# Nanobody edits against a phage XkdN-like protein

The surface covered by the binder lay across several helices and adjoining loops of a phage XkdN-like protein from unclassified Veillonella, and it mixed hydrophobic side chains with acidic ones. The binder was a 116-residue nanobody (VHH). All structures and outcomes here were computed, and none was confirmed by experiment.

Target sequence: MAKVTLEQLLEKKLADGFKSVDVPVESLGGEITIVKQPLTTVIRLLDDSGADVTMSERMAQMAELIYTCVPLFKNKELQAKYECAEPYDVVFKVLDDNLGDIETIANAIFGLYGMDDGELLKK

Starting binder: QVQLQESGGGLVQAGGSLRLSCVASGRIPGTNTDVWFRQAPGKERKFVAAIWFFKTRYAESVKGRFTISRDNAKNTVHLQMNSLKPEDTAVYYCHSKSLLGVKQYWGKGTQVTVSS

Computed backbone of the complex, before any changes:
């Protein structure tokens, strides 16, 4: 394997400053777009998480992660429609508390940062 | 189906060490929480250690003596057990659960016996 050169790095295009992926969401019958955020934002969420948190704590952390990375959920009209007391409530309400879909979206977000979610050995 | 298989158990004298391994038969997401439990004869199964990303937690009775680690490339979780005591005698089980617990996997256990 050849070593990376300075010339290659200098010629590397930096225009690709954000990365997005469309994620199929069963409960919505379609795809939503997730957008890669600065790594420090995601790492801060991980720093606040322990290995032994309760289910409700983990759910709240995943809702924050999803809210941060899904532009559609930041829409204030959507949040008002679902009567969200906190912005992150939109995640649960729009997804109809479908834990499978919430996990799917969260895992896809981690995948944007090189977290291998075991891309599907389909079946 | 993904299956977990523990290994590395056995008989060891007090003060000794053992290294347990838990290998998954298929791909386990790197986002899973991996846990070791143990169950002594006639007792309830008890938490030993957990790992999620770079975060770890230990039961007070094993803190400082046991170390949990994960090798994502090999789909393997380890439990390094040092300064073993007779009280550590138990069947050790590995467990892996997805972010919200929708999918959970258990191993069949490996016996650890610590003689005095």
């Amino acid at each position: 394997m050849a070593k990376v050169t300075l010339e290659q790095l200098l010629e590397k295009k930096l225009a690709d400053g954000f990365k997005s992926v469309d994620v199929p969401v069963e409960s919505l019958g379609g795809e939503i777009t997730i957008v890669k955020q600065p790594l420090t934002t995601v790492i801060r969420l991980l720093d606040d998480s322990g290995a032994d948190v309760t289910m409700s704590e983990r759910m709240a952390q995943m809702a924050e992660l999803i809210y941060t990375c899904v532009p559609l959920f930041k829409n204030k009209e959507l949040q008002a429609k679902y009567e969200c007391a906190e912005p992150y409530d939109v995640v649960f309400k729009v997804l109809d508390d479908n834990l499978g879909d919430i996990e799917t979206i969260a895992n896809a977000i981690f995948g944007l940062y090189g977290m291998d979610d075991g891309e599907l050995l389909k079946k | 189906q993904v299956q977990l298989q523990e290994s590395g158990g056995g008989l060891v004298q007090a003060g000794g060490s053992l290294r347990l391994s838990c290998v998954a038969s298929g791909r386990i997401p790197g986002t899973n929480t991996d846990v070791w439990f143990r169950q002594a004869p006639g007792k309830e199964r008890k938490f030993v250690a957990a790992i999620w990303f770079f975060k770890t937690r230990y039961a007070e009775s094993v803190k400082g003596r046991f170390t949990i680690s994960r090798d994502n490339a090999k789909n393997t979780v380890h439990l390094q057990m040092n300064s073993l005591k007779p009280e550590d005698t138990a069947v050790y089980y590995c467990h892996s659960k997805s972010l919200l617990g929708v999918k959970q996997y258990w191993g069949k256990g490996t016996q650890v016996t610590v003689s005095s």

Residues are numbered sequentially along each chain, not by an antibody scheme. In the starting model, CDR1 lay near target N107 and D116, CDR2 along the target stretch from L46 to D52, and CDR3 beside target M62 and E103. Each mutant was made from the running best, initially the starting binder, and compared with it. Residues belong to the binder unless marked as the target's.

## 1. L99H

L99H, when placed in the running best, appeared highly unfavorable to predicted binding and was dropped. L99 in CDR3 had rested against target M62 and F110. The mutant could not be placed reliably, so its contacts were unknown, but a polar imidazole probably suited these hydrophobic neighbors poorly.

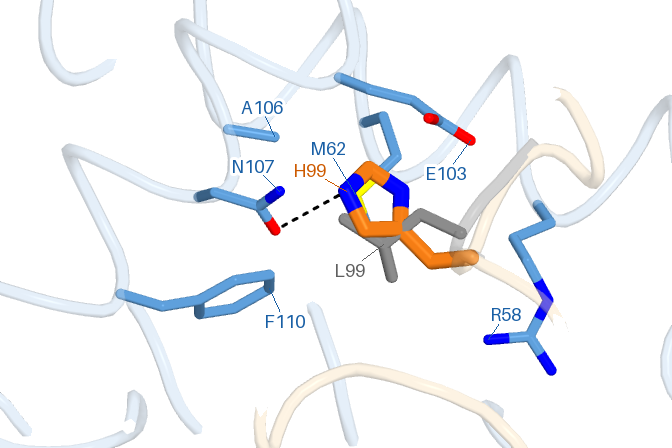
L99H near target M62 and F110, with the old side chain gray, the new one orange and target residues blue. In every panel, a dashed line is a polar contact in that particular model; the text goes by what most predictions agree on, which may be fewer bonds.

## 2. I51R and W52Y

Together, I51R and W52Y greatly weakened the predicted interaction, and neither was kept. In CDR2, I51 had only grazed target A51, whereas W52 had lain against target L46, S49, A51 and R58. No dependable complex emerged. Either the smaller ring or the added charge could have been responsible.

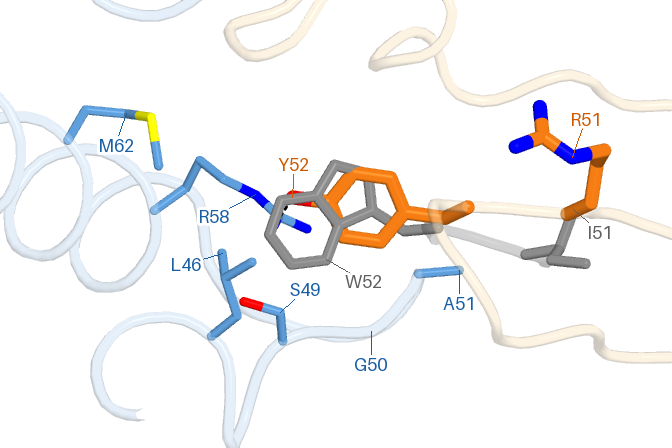
I51R and W52Y near target L46, S49, A51 and R58.

## 3. G30F and V102T

The binder bearing G30F and V102T was expected to stick less well than the running best and was set aside. G30 in CDR1 had formed a backbone-to-backbone hydrogen bond with target D116. F30 lost that bond and leaned on target M115, D116 and D117. In CDR3, T102 stayed against target L99 and E103, as valine had, and still hydrogen-bonded to the latter. The lost CDR1 bond was a plausible cause, though it was not isolated.

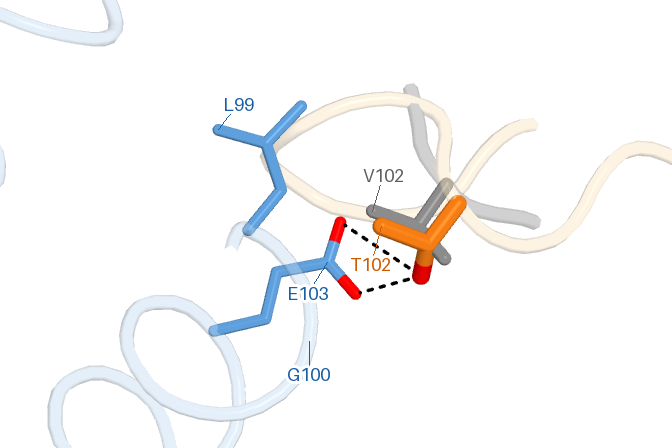
V102T beside target L99, G100 and E103.

## 4. S98H

For S98H, the computed verdict was a large loss, and serine stayed. S98 in CDR3 had hydrogen-bonded to target E103, and the mutant had no trustworthy placement. Histidine can also donate a hydrogen bond, but its ring may have been too bulky for the space serine occupied.

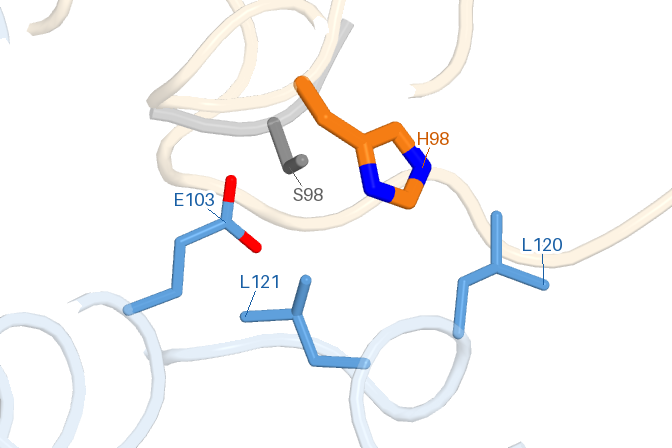
S98H with target E103, L120 and L121.

## 5. R57D

In silico, the affinity of the R57D mutant improved, and it became the running best. R57 in CDR2 had formed a salt bridge with target D52. D57 instead touched target A51 and hydrogen-bonded to the backbone of target A51 and D52. A short carboxylate accepting bonds from backbone amides apparently suited this loop better than a long, flexible cation, despite the nearby negative charge.

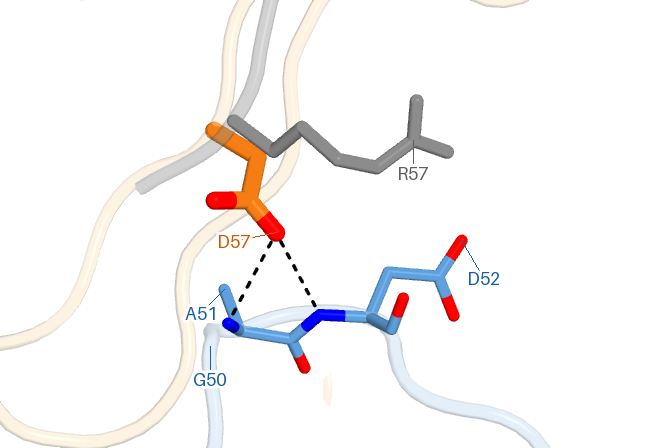
R57D beside target G50, A51 and D52.

## 6. G101E

The G101E mutant was compared with the running best, and its predicted binding was judged about equivalent, so glycine was retained. Both residues hydrogen-bonded to target E103 through the CDR3 backbone. The glutamate side chain added no contact, which probably explains why it mattered so little.

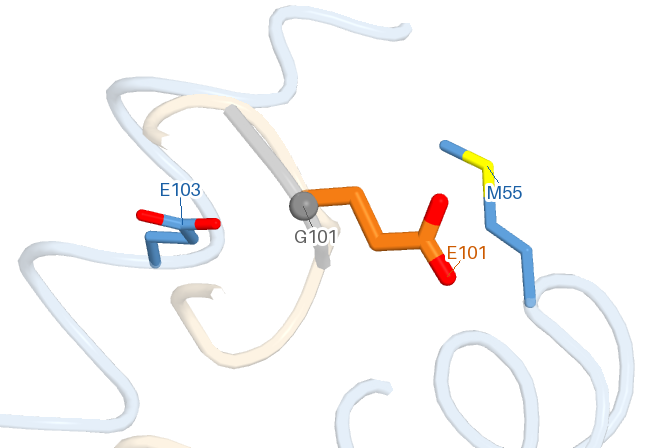
G101E with target M55 and E103.

## 7. F53Y, K55N and D57K

The combination of F53Y, K55N and D57K seemed very unfavorable to modelled binding and was discarded. F53 had contacted hydrophobic target L46, F110 and M115, while K55 and D57 had hydrogen-bonded to the target backbone between L46 and D52. The mutant's position was uncertain. D57K removed the recently gained carboxylate, but its effect could not be separated from those of the other CDR2 edits.

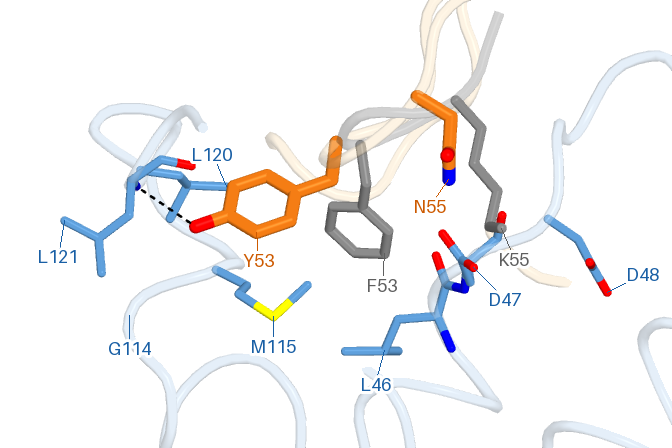
F53Y and K55N near target L46, D47 and M115.

## 8. D34E, F53L and F54Y

D34E, F53L and F54Y jointly strengthened the predicted interaction, and all were carried forward. Position 34 in CDR1 had no persistent target contact before or after. L53 kept only target F110 among the neighbors of F53. F54 had touched target L121, whereas Y54 lay against target I43 and L46 and hydrogen-bonded to target D47. Tyrosine offers both a hydrophobic ring and a polar tip, an appealing explanation, although no edit was tested alone.

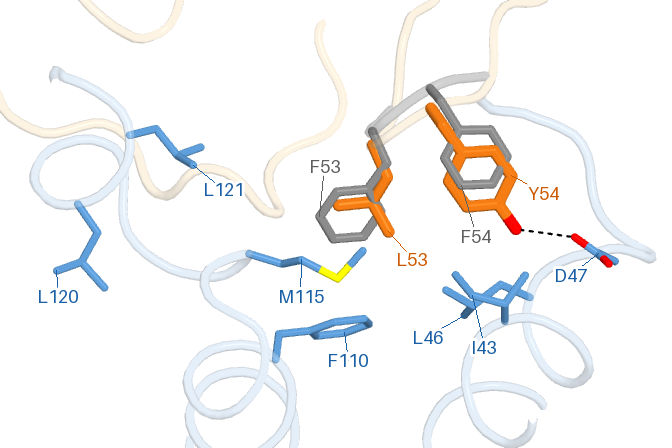
F53L and F54Y with target I43, L46, D47 and F110.

## 9. P29R, A50Y and V102K

The binder carrying P29R, A50Y and V102K was predicted to hold the target far less well and was not retained. R29 in CDR1 gained a salt bridge with target D116, which proline had only brushed. Y50 in CDR2 traded alanine's contact with target D52 for hydrogen bonds to the backbone of target G50 and A51. K102, however, lost valine's contacts with target L99 and E103, including the backbone hydrogen bond. That loss may have outweighed the new polar bonds.

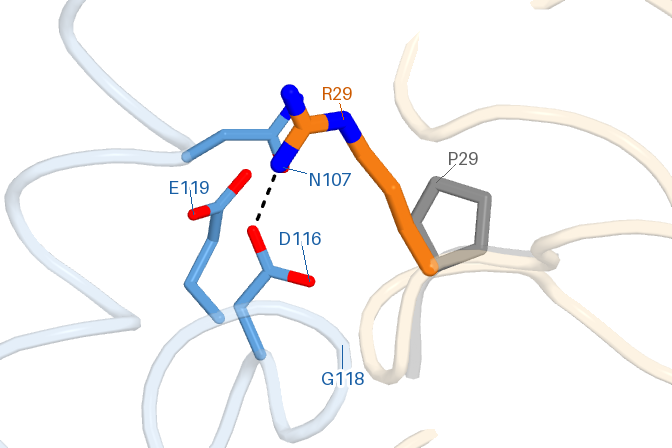
P29R near target N107, D116 and E119.

## 10. Y54F and G101P

The computed verdict on Y54F with G101P was a heavy loss, and both were dropped. No reliable binding geometry was found. Phenylalanine lacks the hydroxyl that could bond to target D47, and proline lacks the amide hydrogen with which position 101 probably bonded to target E103. Either could have mattered.

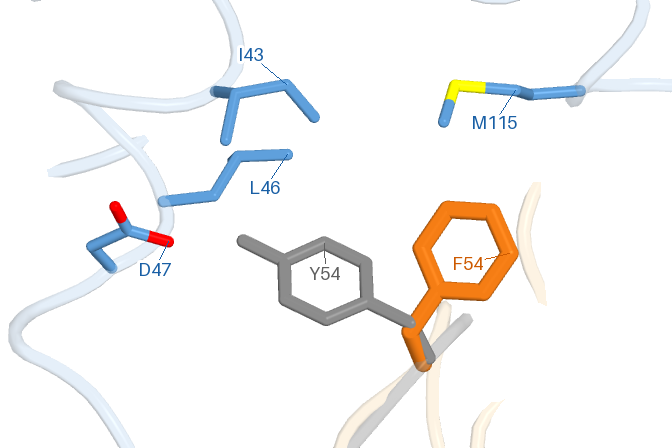
Y54F, laid onto the earlier design's pose, with target I43, L46 and D47.

## 11. Y54F and L99F

With Y54F and L99F, modelled affinity declined sharply, and the running best stood. F54 still met target I43 and L46 but lost the hydrogen bond to target D47. F99 kept target M62 and A106, gave up target F110, and reached target R58 and E103. The missing hydroxyl, the larger residue at 99, or both may have been at fault.

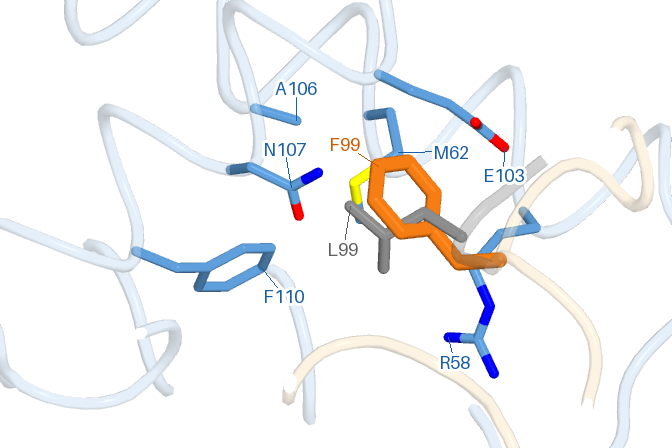
L99F among target R58, M62, A106 and F110.

## 12. G30S, A50G and D57R

The mutant with G30S, A50G and D57R was judged much worse in predicted binding and went no further. S30 lost the backbone bond to target D116, and G50 lost alanine's contact with target D52. R57 regained its salt bridge with target D52 but surrendered aspartate's backbone bonds. Y54 also came away from target I43 and L46. The result agreed with the earlier preference for D57, without isolating it.

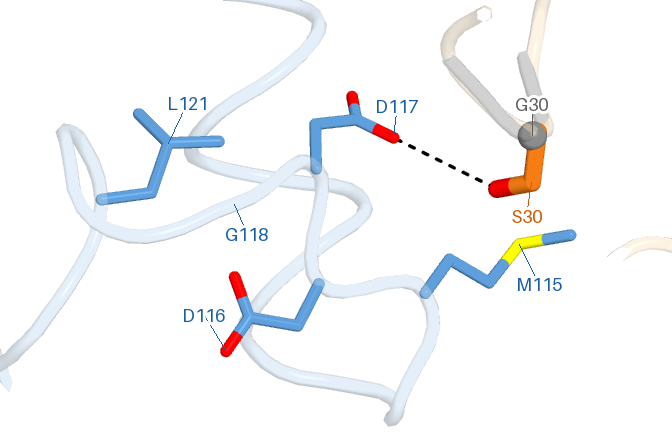
G30S near target M115, D116 and D117.

## 13. P29N and K55H

P29N and K55H, placed together in the running best, appeared favorable to predicted binding and were both adopted. N29 made only glancing contact with target N107 and D116. K55 had hydrogen-bonded to the backbone of target L46, D47 and S49. H55 kept the bond to target L46 and lay along target D47, S49, G50 and A51. Nearby, F47 in the framework gained contact with target D52, and L53 with target L46. CDR2 may have settled more snugly, but the contacts did not clearly explain the gain.

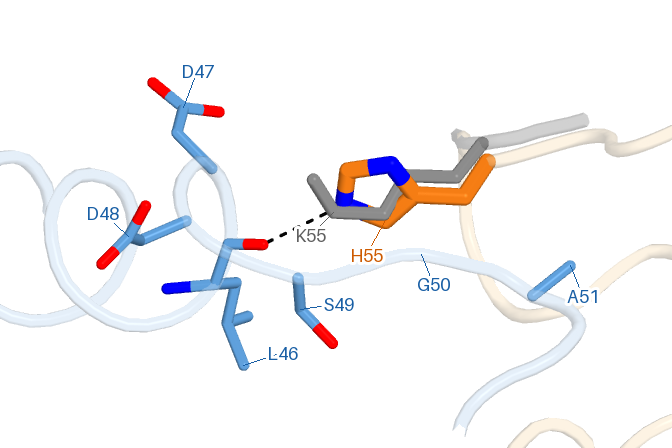
K55H along target L46, D47, S49, G50 and A51.

## 14. L53A and S98R

L53A with S98R severely weakened the computed interaction, and neither was kept. L53 had by then contacted target L46, F110 and M115, and S98 still bonded to target E103. The mutant could not be positioned with confidence. Alanine may have left a hydrophobic gap, and arginine may have been too large despite its complementary charge.

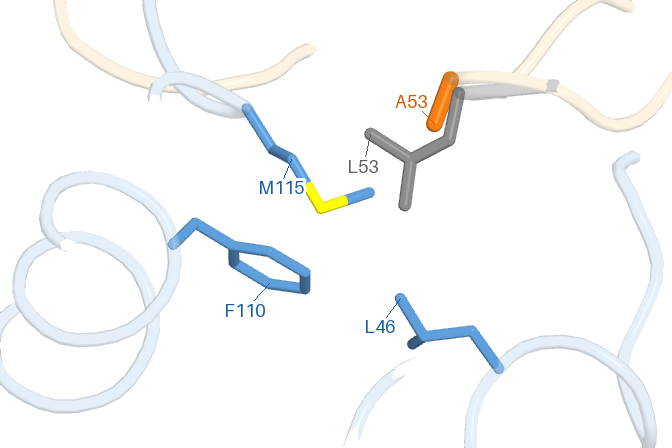
L53A, laid onto the earlier design's pose, with target L46, F110 and M115.

## 15. L100H

The binder bearing L100H was expected to stick far worse than the running best, so leucine remained. L100 in CDR3 had nestled among target R58, M59, L99, I102 and E103, with a backbone hydrogen bond to the last. The mutant's placement was unresolved. This largely hydrophobic pocket probably favored an aliphatic side chain over a polar ring.

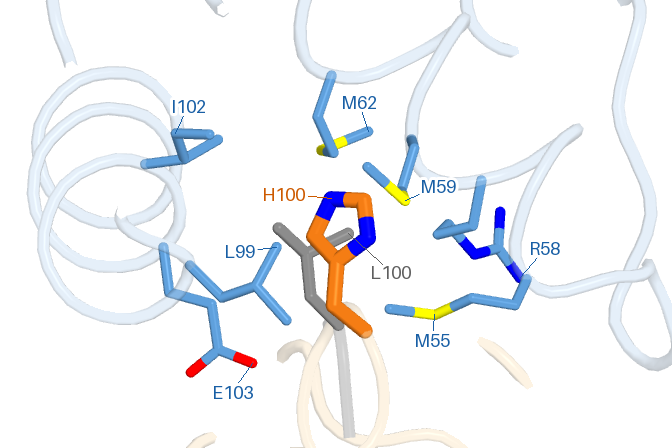
L100H, laid onto the earlier design's pose, among target R58, M59, L99, I102 and E103.

## 16. G26P, T31V and L99F

For G26P, T31V and L99F, the predicted verdict was a substantial loss, and all were rejected. In CDR1, P26 lost glycine's faint contact with target L121. V31 stayed against target F110 and D116 but, lacking threonine's hydroxyl, bonded to target N107 through backbone instead. G30 lost its bond to target D116. F99 kept leucine's neighbors and added target R58, so a broader contact there did not rescue the combination.

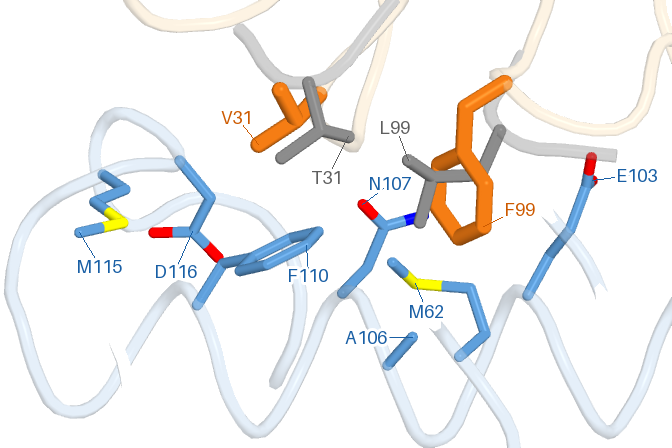
T31V and L99F with target M62, N107, F110 and D116.

## 17. Y54D, L99K and L100W

In silico, Y54D, L99K and L100W together lowered affinity steeply, and the running best was unchanged. No credible complex was obtained. The edits replaced the tyrosine beside target D47 with a like-charged acid, put a charge where L99 had met target M62 and F110, and enlarged the residue in the pocket at target M59 and I102. Any of these could have sufficed.

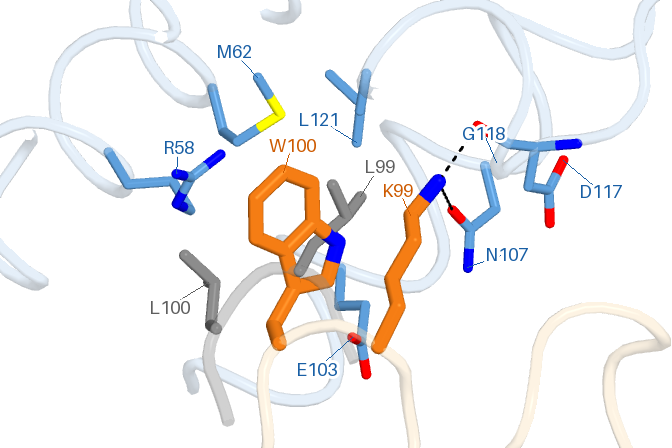
L99K and L100W with target R58, M62 and E103.

## 18. S98I

Against the running best, the S98I mutant's predicted binding was judged far worse, and it was not adopted. Isoleucine lost serine's hydrogen bond and only skimmed target E103. The binder shifted: T31 and the L99 backbone now bonded to target E103, while G30 lost its bond to target D116. As with histidine, the result suggested that this position preferred a small hydrogen-bond donor.

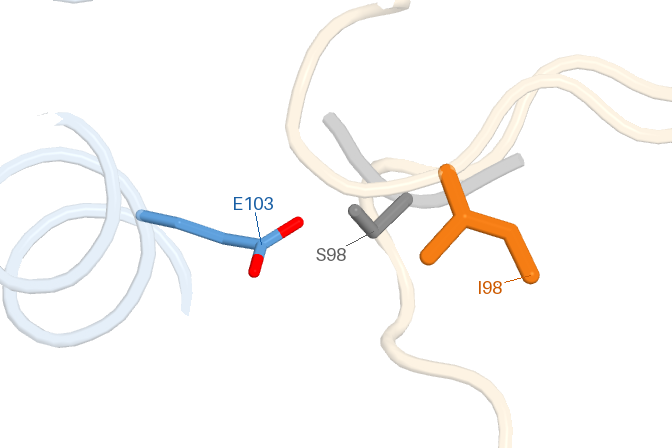
S98I beside target E103.

## The final design and what the target favored

The best design overall was mutant 13, which carried P29N, D34E, F53L, F54Y, K55H and R57D. It was predicted to bind far better than the starting binder, with a confidently modelled interface.

Final binder: QVQLQESGGGLVQAGGSLRLSCVASGRINGTNTEVWFRQAPGKERKFVAAIWLYHTDYAESVKGRFTISRDNAKNTVHLQMNSLKPEDTAVYYCHSKSLLGVKQYWGKGTQVTVSS

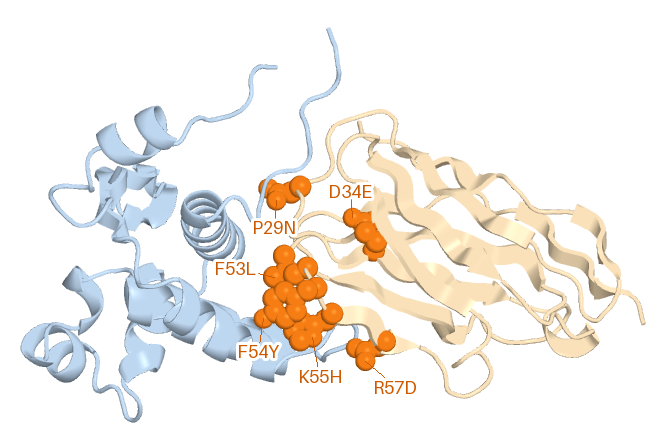
The final complex, with the target pale blue, the binder pale orange and side chains that differ from the start as orange spheres.

The predictions favored a CDR3 that paired hydrophobic contact with hydrogen bonds to target E103. This meant a small hydroxyl at 98, leucine at 99 against target M62 and F110, and leucine at 100 beside target M59 and I102. The backbone from 100 to 102 also bonded to target E103, and position 101 tolerated glutamate.

In CDR2, the clearest preference was for aspartate over arginine at 57, facing the backbone of target A51 and D52. The favored arrangement also had W52 and L53 against target L46, Y54 bonded to target D47, and H55 along the adjoining loop. In CDR1, G30 and T31 bonded to target D116 and N107. Support for these other CDR2 and CDR1 residues came only from combined edits.

The predictions argued against bulk at 98 and polar rings at 99 or 100, and less directly against disturbing the backbone bonds at 30, 101 and 102. Although the surface was acidic, no mutant that introduced arginine or lysine improved predicted binding. Close hydrophobic fit and short, well-placed hydrogen bonds appeared to count for more than complementary charge.